A tryptophan, with a second one beside it in the same loop, marks this aromatic site on a DUF7907 domain-containing protein from Eurotiales. The binder is a helical minibinder of 78 residues. Every structure and every verdict on binding here is computed, not measured.

Target sequence: MLFPQLALAFATFAAWSLAAPSEFLLKTTGSNITAHNNLYVEAYHTGAGMADAVLTTVTANAGHFYLNETYLQMDIGQEFSYGFDIGGATNYAAWEFVTINAGQGYPGFELENKSTLTYNSTEFGGWLACDWWHGLPQLFWIVAYEEGTVPFPSTCSEVDLIPAPISS

Starting binder: MSEDERIAIKFLYESENGRQLLKPIKNNNLTPEEILSMLEVFFKDGGLEEPGDALLKKLKEAGFSAKQILDFLERESQ

Structure prediction before any mutation:
């Protein structure tokens, strides 16, 4: 049973500091752009209860994730979690932003064969790492509207997200 | 230009997020299609889908090269 340990206030009395065998970092791999590999998903705060999924080399900044059923959630040391959101449709762009927002997130995330993170939707075409506006690469997903070419820019590359030990 | 088009250009050039997005657009050899795709995602993420769509429609209909898109946006942002 995992119980996080909070500061000396009431959170320390909740005994939340038990081991968390189900928590992991999310690491990029498999890109043909070297700089897009071996990055970790970080929730970059953009507003109240809202964050963009950015990709960092600094493991201390990386989110601590777990699957709650099919909801991919981030442990923030509080009574509530942030969750992965991959919603939104565009008119023409075949790639979409990913956010990590307060709440449970979207259902449908799976660790296929305990090795890669996937989203169980016919529209999910995989993950992208893209050079973007936070000074770090940012995580996106491919929308599989059509067979064949997906028009994402050459500053993006396809990545796999794999779980990594928090101590790594 | 329409009001929506001006709103989109203003947001792109006057917001910190837009200025940071323009760096990879200007510093890479992107095709017109790549630039327009990045702008579409940017405007949707920023909550400006309708103004963004108006600007993108104008740029697509003009048939601009990448340089022409950037020159147009820079000129109209002033």
């Amino acid at each position: 049973m995992l119980f996080p340990q909070l500061a000396l206030a009431f959170a320390t009395f909740a005994a939340w500091s038990l081991a968390a065998p189900s928590e992991f970092l999310l690491k990029t791999t498999g890109s043909n752009i070297t700089a897009h590999n071996n990055l970790y998903v970080e929730a970059y705060h953009t507003g109240a209860g809202m964050a963009d999924a950015v990709l960092t080399t600094v493991t201390a900044n990386a989110g601590h994730f777990y699957l709650n059923e099919t909801y991919l959630q981030m442990d923030i040391g509080q009574e509530f979690s942030y969750g992965f959101d991959i919603g939104g449709a565009t008119n023409y762009a075949a790639w979409e932003f990913v956010t990590i927002n307060a709440g449970q997130g979207y259902p449908g995330f799976e660790l296929e064969n305990k090795s890669t993170l996937t989203y169980n939707s016919t529209e999910f075409g995989g993950w992208l790492a893209c050079d973007w506006w936070h000074g770090l690469p940012q995580l996106f997903w491919i929308v599989a509207y059509e067979e064949g070419t997906v028009p994402f820019p050459s500053t993006c590359s396809e990545v796999d997200l794999i779980p990594a030990p928090i101590s790594s | 230009m329409s009001e929506d088009e001006r709103i989109a250009i203003k947001f792109l050039y006057e917001s910190e997020n837009g200025r940071q997005l323009l760096k990879p657009i200007k510093n890479n050899n992107l095709t017109p299609e790549e630039i327009l795709s990045m702008l579409e995602v940017f405007f949707k993420d920023g909550g400006l889908e309708e103004p963004g769509d108006a600007l993108l429609k104008k740029l697509k209909e003009a048939g601009f090269s990448a340089k022409q898109i950037l020159d147009f946006l820079e000129r109209e942002s002033q």

Each mutant is compared with the parent sequence, meaning the best design up to that point.

The Asp45 to Gln mutant is built from the starting design and is predicted to be a far stronger binder. On helix 3, the aspartate lies against target Phe97 with its negative charge close to target Asp52. Glutamine keeps the Phe97 contact, reaches target Trp133 and hydrogen-bonds to Trp132, so it probably both relieves repulsion and fits the site better. This becomes the parent sequence.

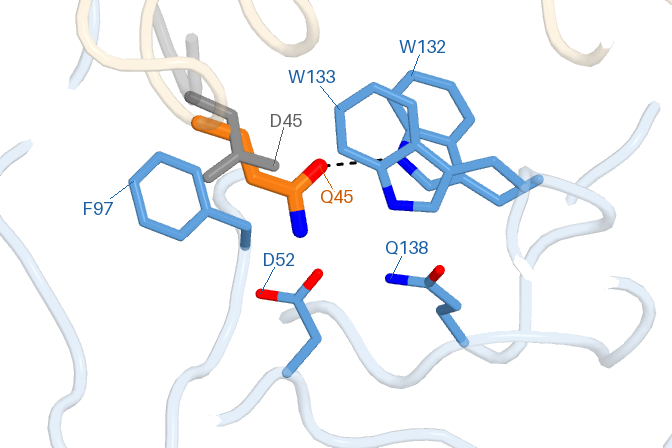
Asp45 to Gln, old side chain in gray and new in orange, with target Asp52, Phe97, Trp132, Trp133 and Gln138 in blue. Throughout, dashed lines are the polar contacts of just the one model drawn; some don't hold up in repeat predictions, and the text doesn't count them.

Gln20 to Asn with Lys58 to Glu gives a predicted regression from the parent sequence. The shorter amide on helix 2 still touches target Trp133, but its hydrogen bond moves from the backbone of target His134 to that of Trp133. Position 58, on helix 4, has no lasting target contact either way. The shortening or the charge reversal could be responsible.

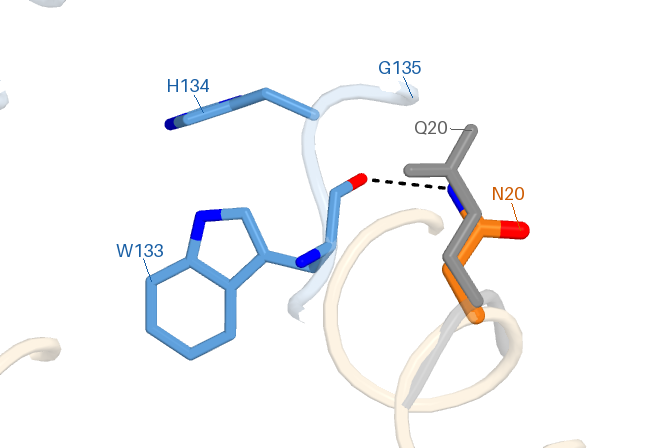
Gln20 to Asn beside target Trp133, His134 and Gly135.

With Met38 to Tyr and Glu40 to Asn, the binder is a far weaker hit in the model. Both sit on helix 3. Tyrosine keeps methionine's place among target Trp95, Trp132 and Pro153 and adds hydrogen bonds to Thr155 and the Asp131 backbone. Asparagine exchanges glutamate's bonds to the target backbone at Asn91, Tyr92 and Ala93 for one to Thr90. The rigid ring may fit less comfortably than methionine, though the edits are not separated.

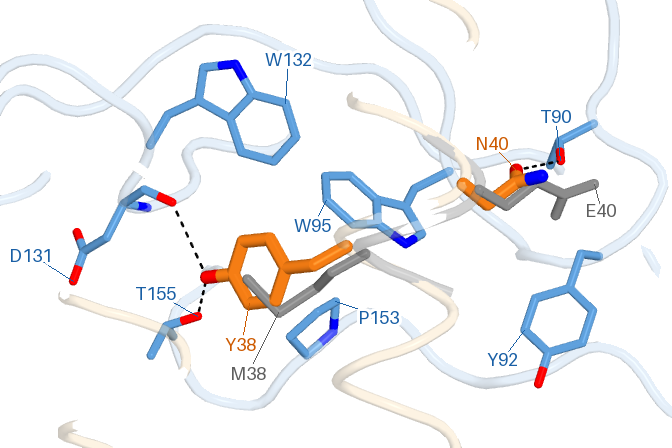
Met38 to Tyr and Glu40 to Asn among target Thr90, Tyr92, Trp95, Trp132 and Pro153.

The mutant carrying Asn27 to Asp and Lys60 to Glu is computed to be the weaker binder. Position 27, on helix 2, stays off the target, while Glu60 on helix 4 keeps lysine's contact with target Tyr92 and adds a hydrogen bond. These contacts do not explain the loss, although both edits make the binder more negative.

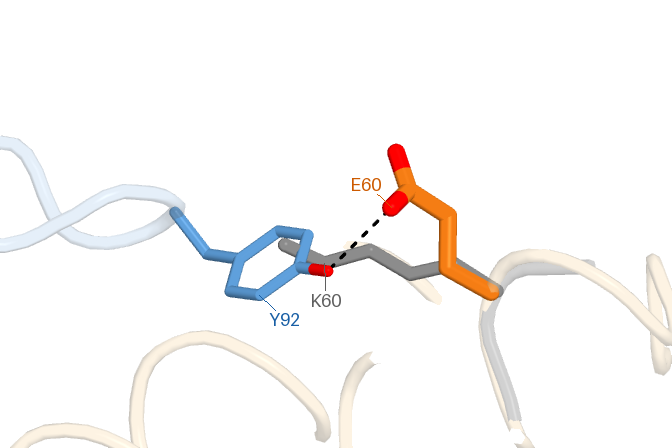
Lys60 to Glu next to target Tyr92.

For Val41 to Ser with Lys60 to Tyr, the prediction is a large regression. In the parent sequence, Val41 on helix 3 nestles among target Trp95, Trp132 and Phe140, and Lys60 rests on target Tyr92. The mutant cannot be placed reliably, so its contacts are unknown. A small hydroxyl would plausibly suit that aromatic pocket poorly, but Tyr60 may contribute.

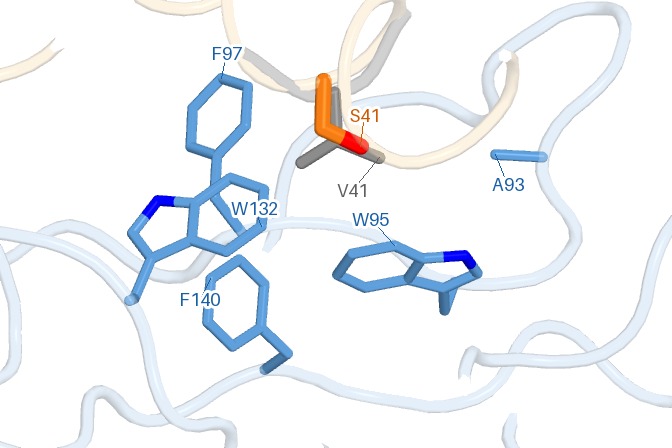
Val41 to Ser, overlaid on the earlier design's pose, with target Trp95, Phe97, Trp132 and Phe140.

With Pro24 to Ile and Leu56 to Val, the binder is a stronger predicted hit. Proline on helix 2 only grazes target Thr155, whereas isoleucine lies against target Trp132. Position 56 on helix 4 makes no consistent contact before or after. Extra nonpolar cover for the indole is the likelier cause, though it is not isolated. Both edits are carried forward.

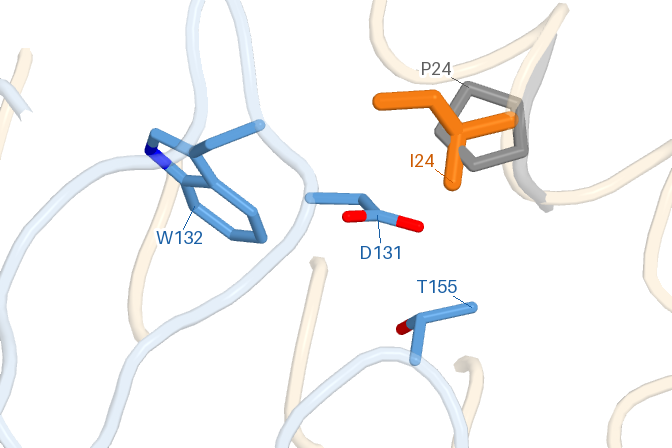
Pro24 to Ile near target Asp131, Trp132 and Thr155.

Built from this parent sequence, the Ile24 to Val and Lys44 to Tyr mutant is modelled as neither stronger nor weaker. Valine still covers target Trp132 and also meets Asp131. On helix 3, tyrosine gives up lysine's salt bridge to target Glu96, its bond to the Ala89 backbone and its Phe97 contact. It instead leans on target Ala89 and Thr90 and hydrogen-bonds to Asn91. The exchanges may balance, and neither edit is kept.

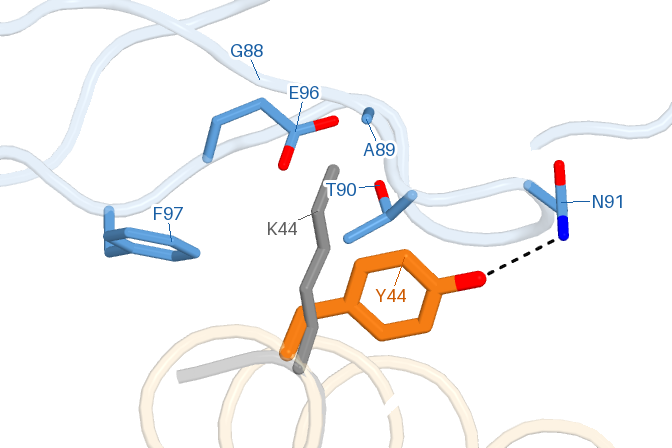
Lys44 to Tyr with target Ala89, Thr90, Asn91, Glu96 and Phe97.

Gly46 to His brings essentially no predicted change. Histidine gives this helix 3 position a side chain that reaches target Trp133, while binder Glu34 loses a hydrogen bond to target Ser154, perhaps offsetting the gain. The parent sequence stands.

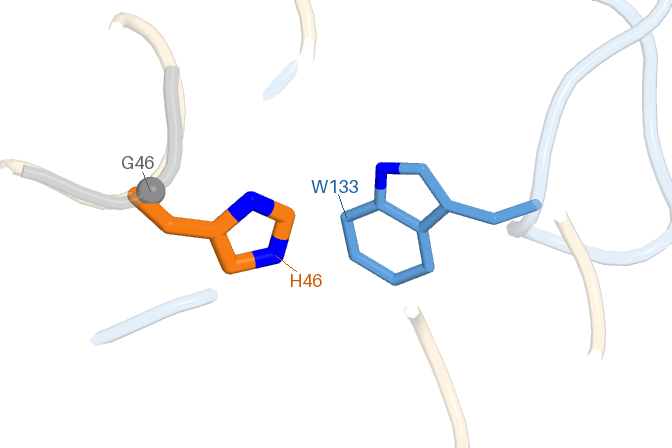
Gly46 to His beside target Trp133.

The binder with Leu30 to Thr and Leu36 to Trp is expected to be a far weaker hit. Leu30, in a loop, brushes target Ser154 and Thr155, and Leu36 on helix 3 rests on target Tyr92. Neither replacement holds a contact, and binder Glu34 and Ser37 lose interactions too, which suggests that helix 3 sits differently.

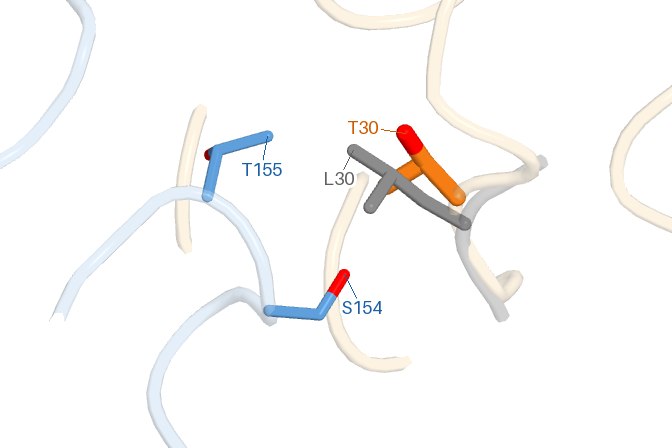
Leu30 to Thr near target Ser154 and Thr155.

The Glu40 to Ala and Gly46 to His mutant is predicted to be the stronger binder. Alanine surrenders glutamate's backbone hydrogen bonds to target Asn91, Tyr92 and Ala93 and scarcely reaches that loop. His46 again meets target Trp133, while binder Ser37 settles against target Trp95 and binder Asp53 against Asn91 and Tyr92. Since His46 alone is neutral, the gain seems to need Ala40, alone or in combination, perhaps because burying a carboxylate costs more than its bonds repay. Both edits enter the parent sequence.

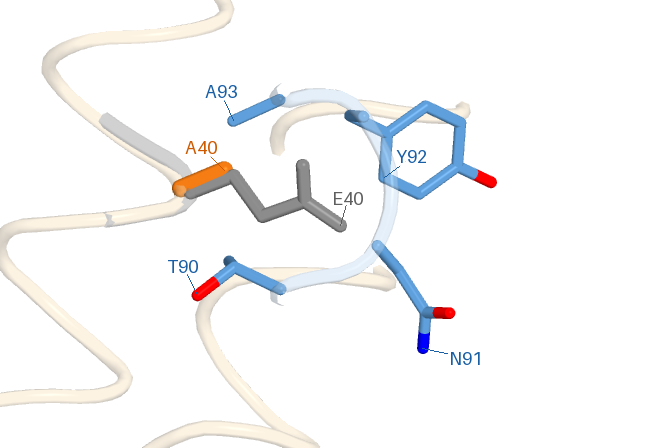
Glu40 to Ala alongside target Thr90, Asn91, Tyr92 and Ala93.

Lys44 to Gln with His46 to Lys is a computed regression. Glutamine stays against target Thr90 and Phe97 but loses the Glu96 salt bridge, and bonds to the Thr90 backbone instead of Gly88 and Ala89. Lys46 still touches target Trp133. The lost charge pair may matter, although the earlier Tyr44 mutant lacks it too and holds level.

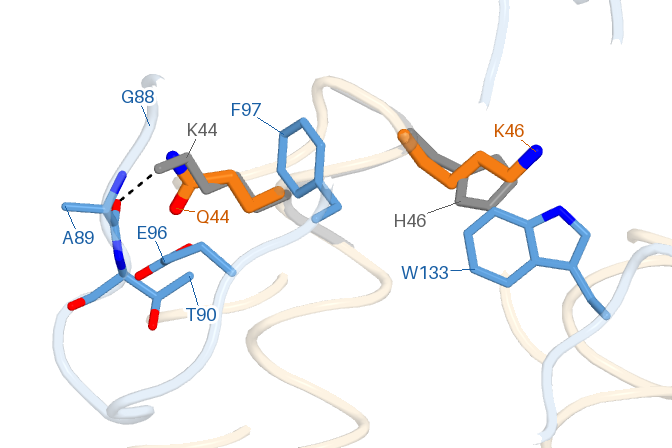
Lys44 to Gln and His46 to Lys with target Gly88, Ala89, Thr90, Glu96, Phe97 and Trp133.

With Phe42 to Trp, the binder is a weaker predicted hit. Either ring on helix 3 lies against target Trp132 and Trp133, so the contacts offer no explanation. Possibly the larger indole is crowded there.

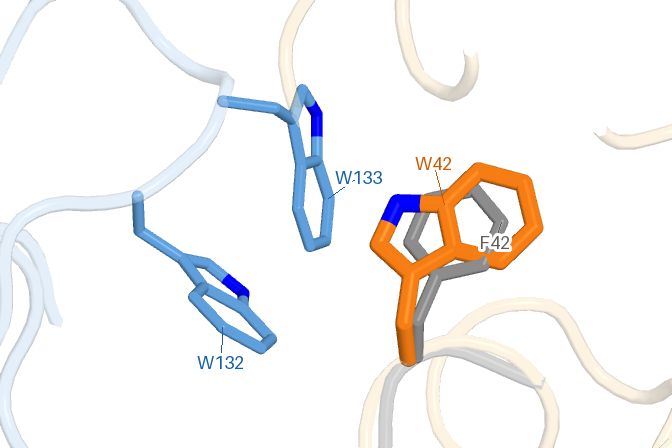
Phe42 to Trp against target Trp132 and Trp133.

The Asn17 to Phe and Gln45 to Met mutant is modelled as the weaker binder. Position 17 on helix 2 touches target Trp133 either way. Gln45 by now hydrogen-bonds to target Asp52, Trp132, Trp133 and Gln138, whereas methionine offers only nonpolar contact with Phe97, Trp132 and Phe140. Losing that polar network is the likely cost, though Phe17 may share in it.

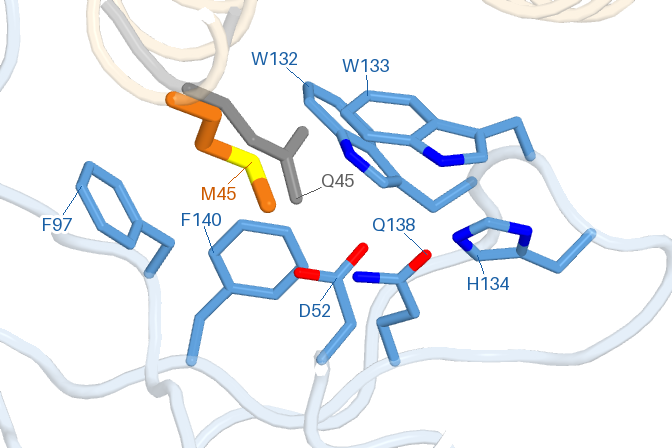
Gln45 to Met among target Asp52, Phe97, Trp132, Trp133, Gln138 and Phe140.

Ser37 to Ile with Phe42 to Asn gives a large predicted regression. On helix 3, isoleucine adds contact with target Pro151 but cannot make serine's hydrogen bond to Trp95. Asn42 replaces aromatic contact with target Trp132 and Trp133 by a hydrogen bond to the latter. Binder Met38 also leaves target Trp95 and binder Gln45 loses part of its network, so the disturbance appears to spread.

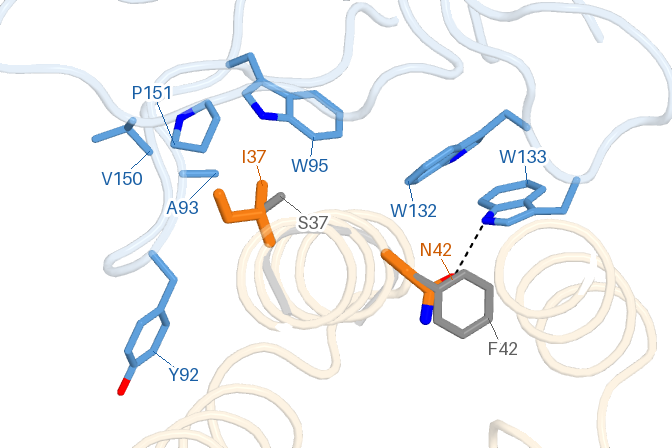
Ser37 to Ile and Phe42 to Asn with target Ala93, Trp95, Trp132, Trp133 and Pro151.

The binder with Phe42 to Leu and Asp53 to Gln is computed to be a far weaker hit. Leucine reaches target Trp133 but not Trp132. On helix 4, aspartate hydrogen-bonds to target Asn91 and lies against it and Tyr92, while glutamine merely skims Asn91. Binder Gln45 also loses its bond to target Trp133. Either edit could account for the drop.

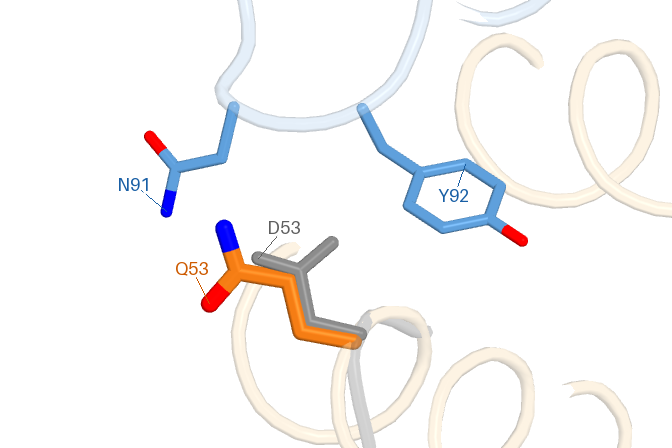
Asp53 to Gln beside target Asn91 and Tyr92.

The Phe42 to Glu and Glu49 to Phe mutant is predicted to be much the weaker binder. Glu42 keeps only a glancing contact with target Trp132, and position 49 on helix 4 loses its faint touch on target Asn91. Binder Ser37 and Gln45 lose contacts as well. A carboxylate is probably a poor substitute for a phenyl ring beside these indoles, though it is not tested alone.

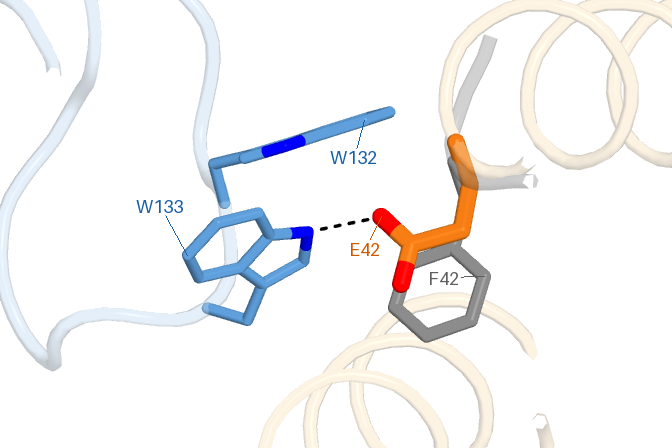
Phe42 to Glu next to target Trp132 and Trp133.

The best design of the series combines Pro24 to Ile, Glu40 to Ala, Asp45 to Gln, Gly46 to His and Leu56 to Val. It is predicted to bind far better than the start, with a confidently modelled interface.

Final binder: MSEDERIAIKFLYESENGRQLLKIIKNNNLTPEEILSMLAVFFKQHGLEEPGDALVKKLKEAGFSAKQILDFLERESQ

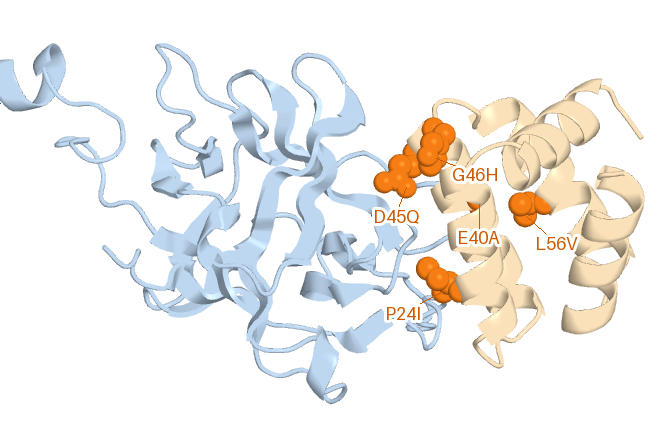
The final complex, with the target in pale blue, the binder in pale orange and side chains that differ from the start as orange spheres.

The predictions favor a binder that lays helix 3 across the target's aromatic residues with closely fitting nonpolar side chains: Met38 and Val41 against target Trp95 and Trp132, and Phe42 against target Trp132 and Trp133. A branched aliphatic residue at binder position 24 appears to extend that cover. The clearest single preference is glutamine over aspartate at position 45, where a neutral amide can hydrogen-bond to target Asp52 and the tryptophan loop. Around this core, the favored design has a small residue at 40 together with His46, Ser37 bonded to target Trp95, Lys44 paired with target Glu96, and Asp53 bonded to target Asn91.

The predictions argue against a negative charge at binder position 45 and tryptophan at 42. On the less certain evidence of paired edits, they also disfavor smaller or polar residues at 42, serine at 41, methionine at 45, and bulkier side chains at 36 to 38. Added hydrogen bonds alone are no guarantee of better predicted binding at this site.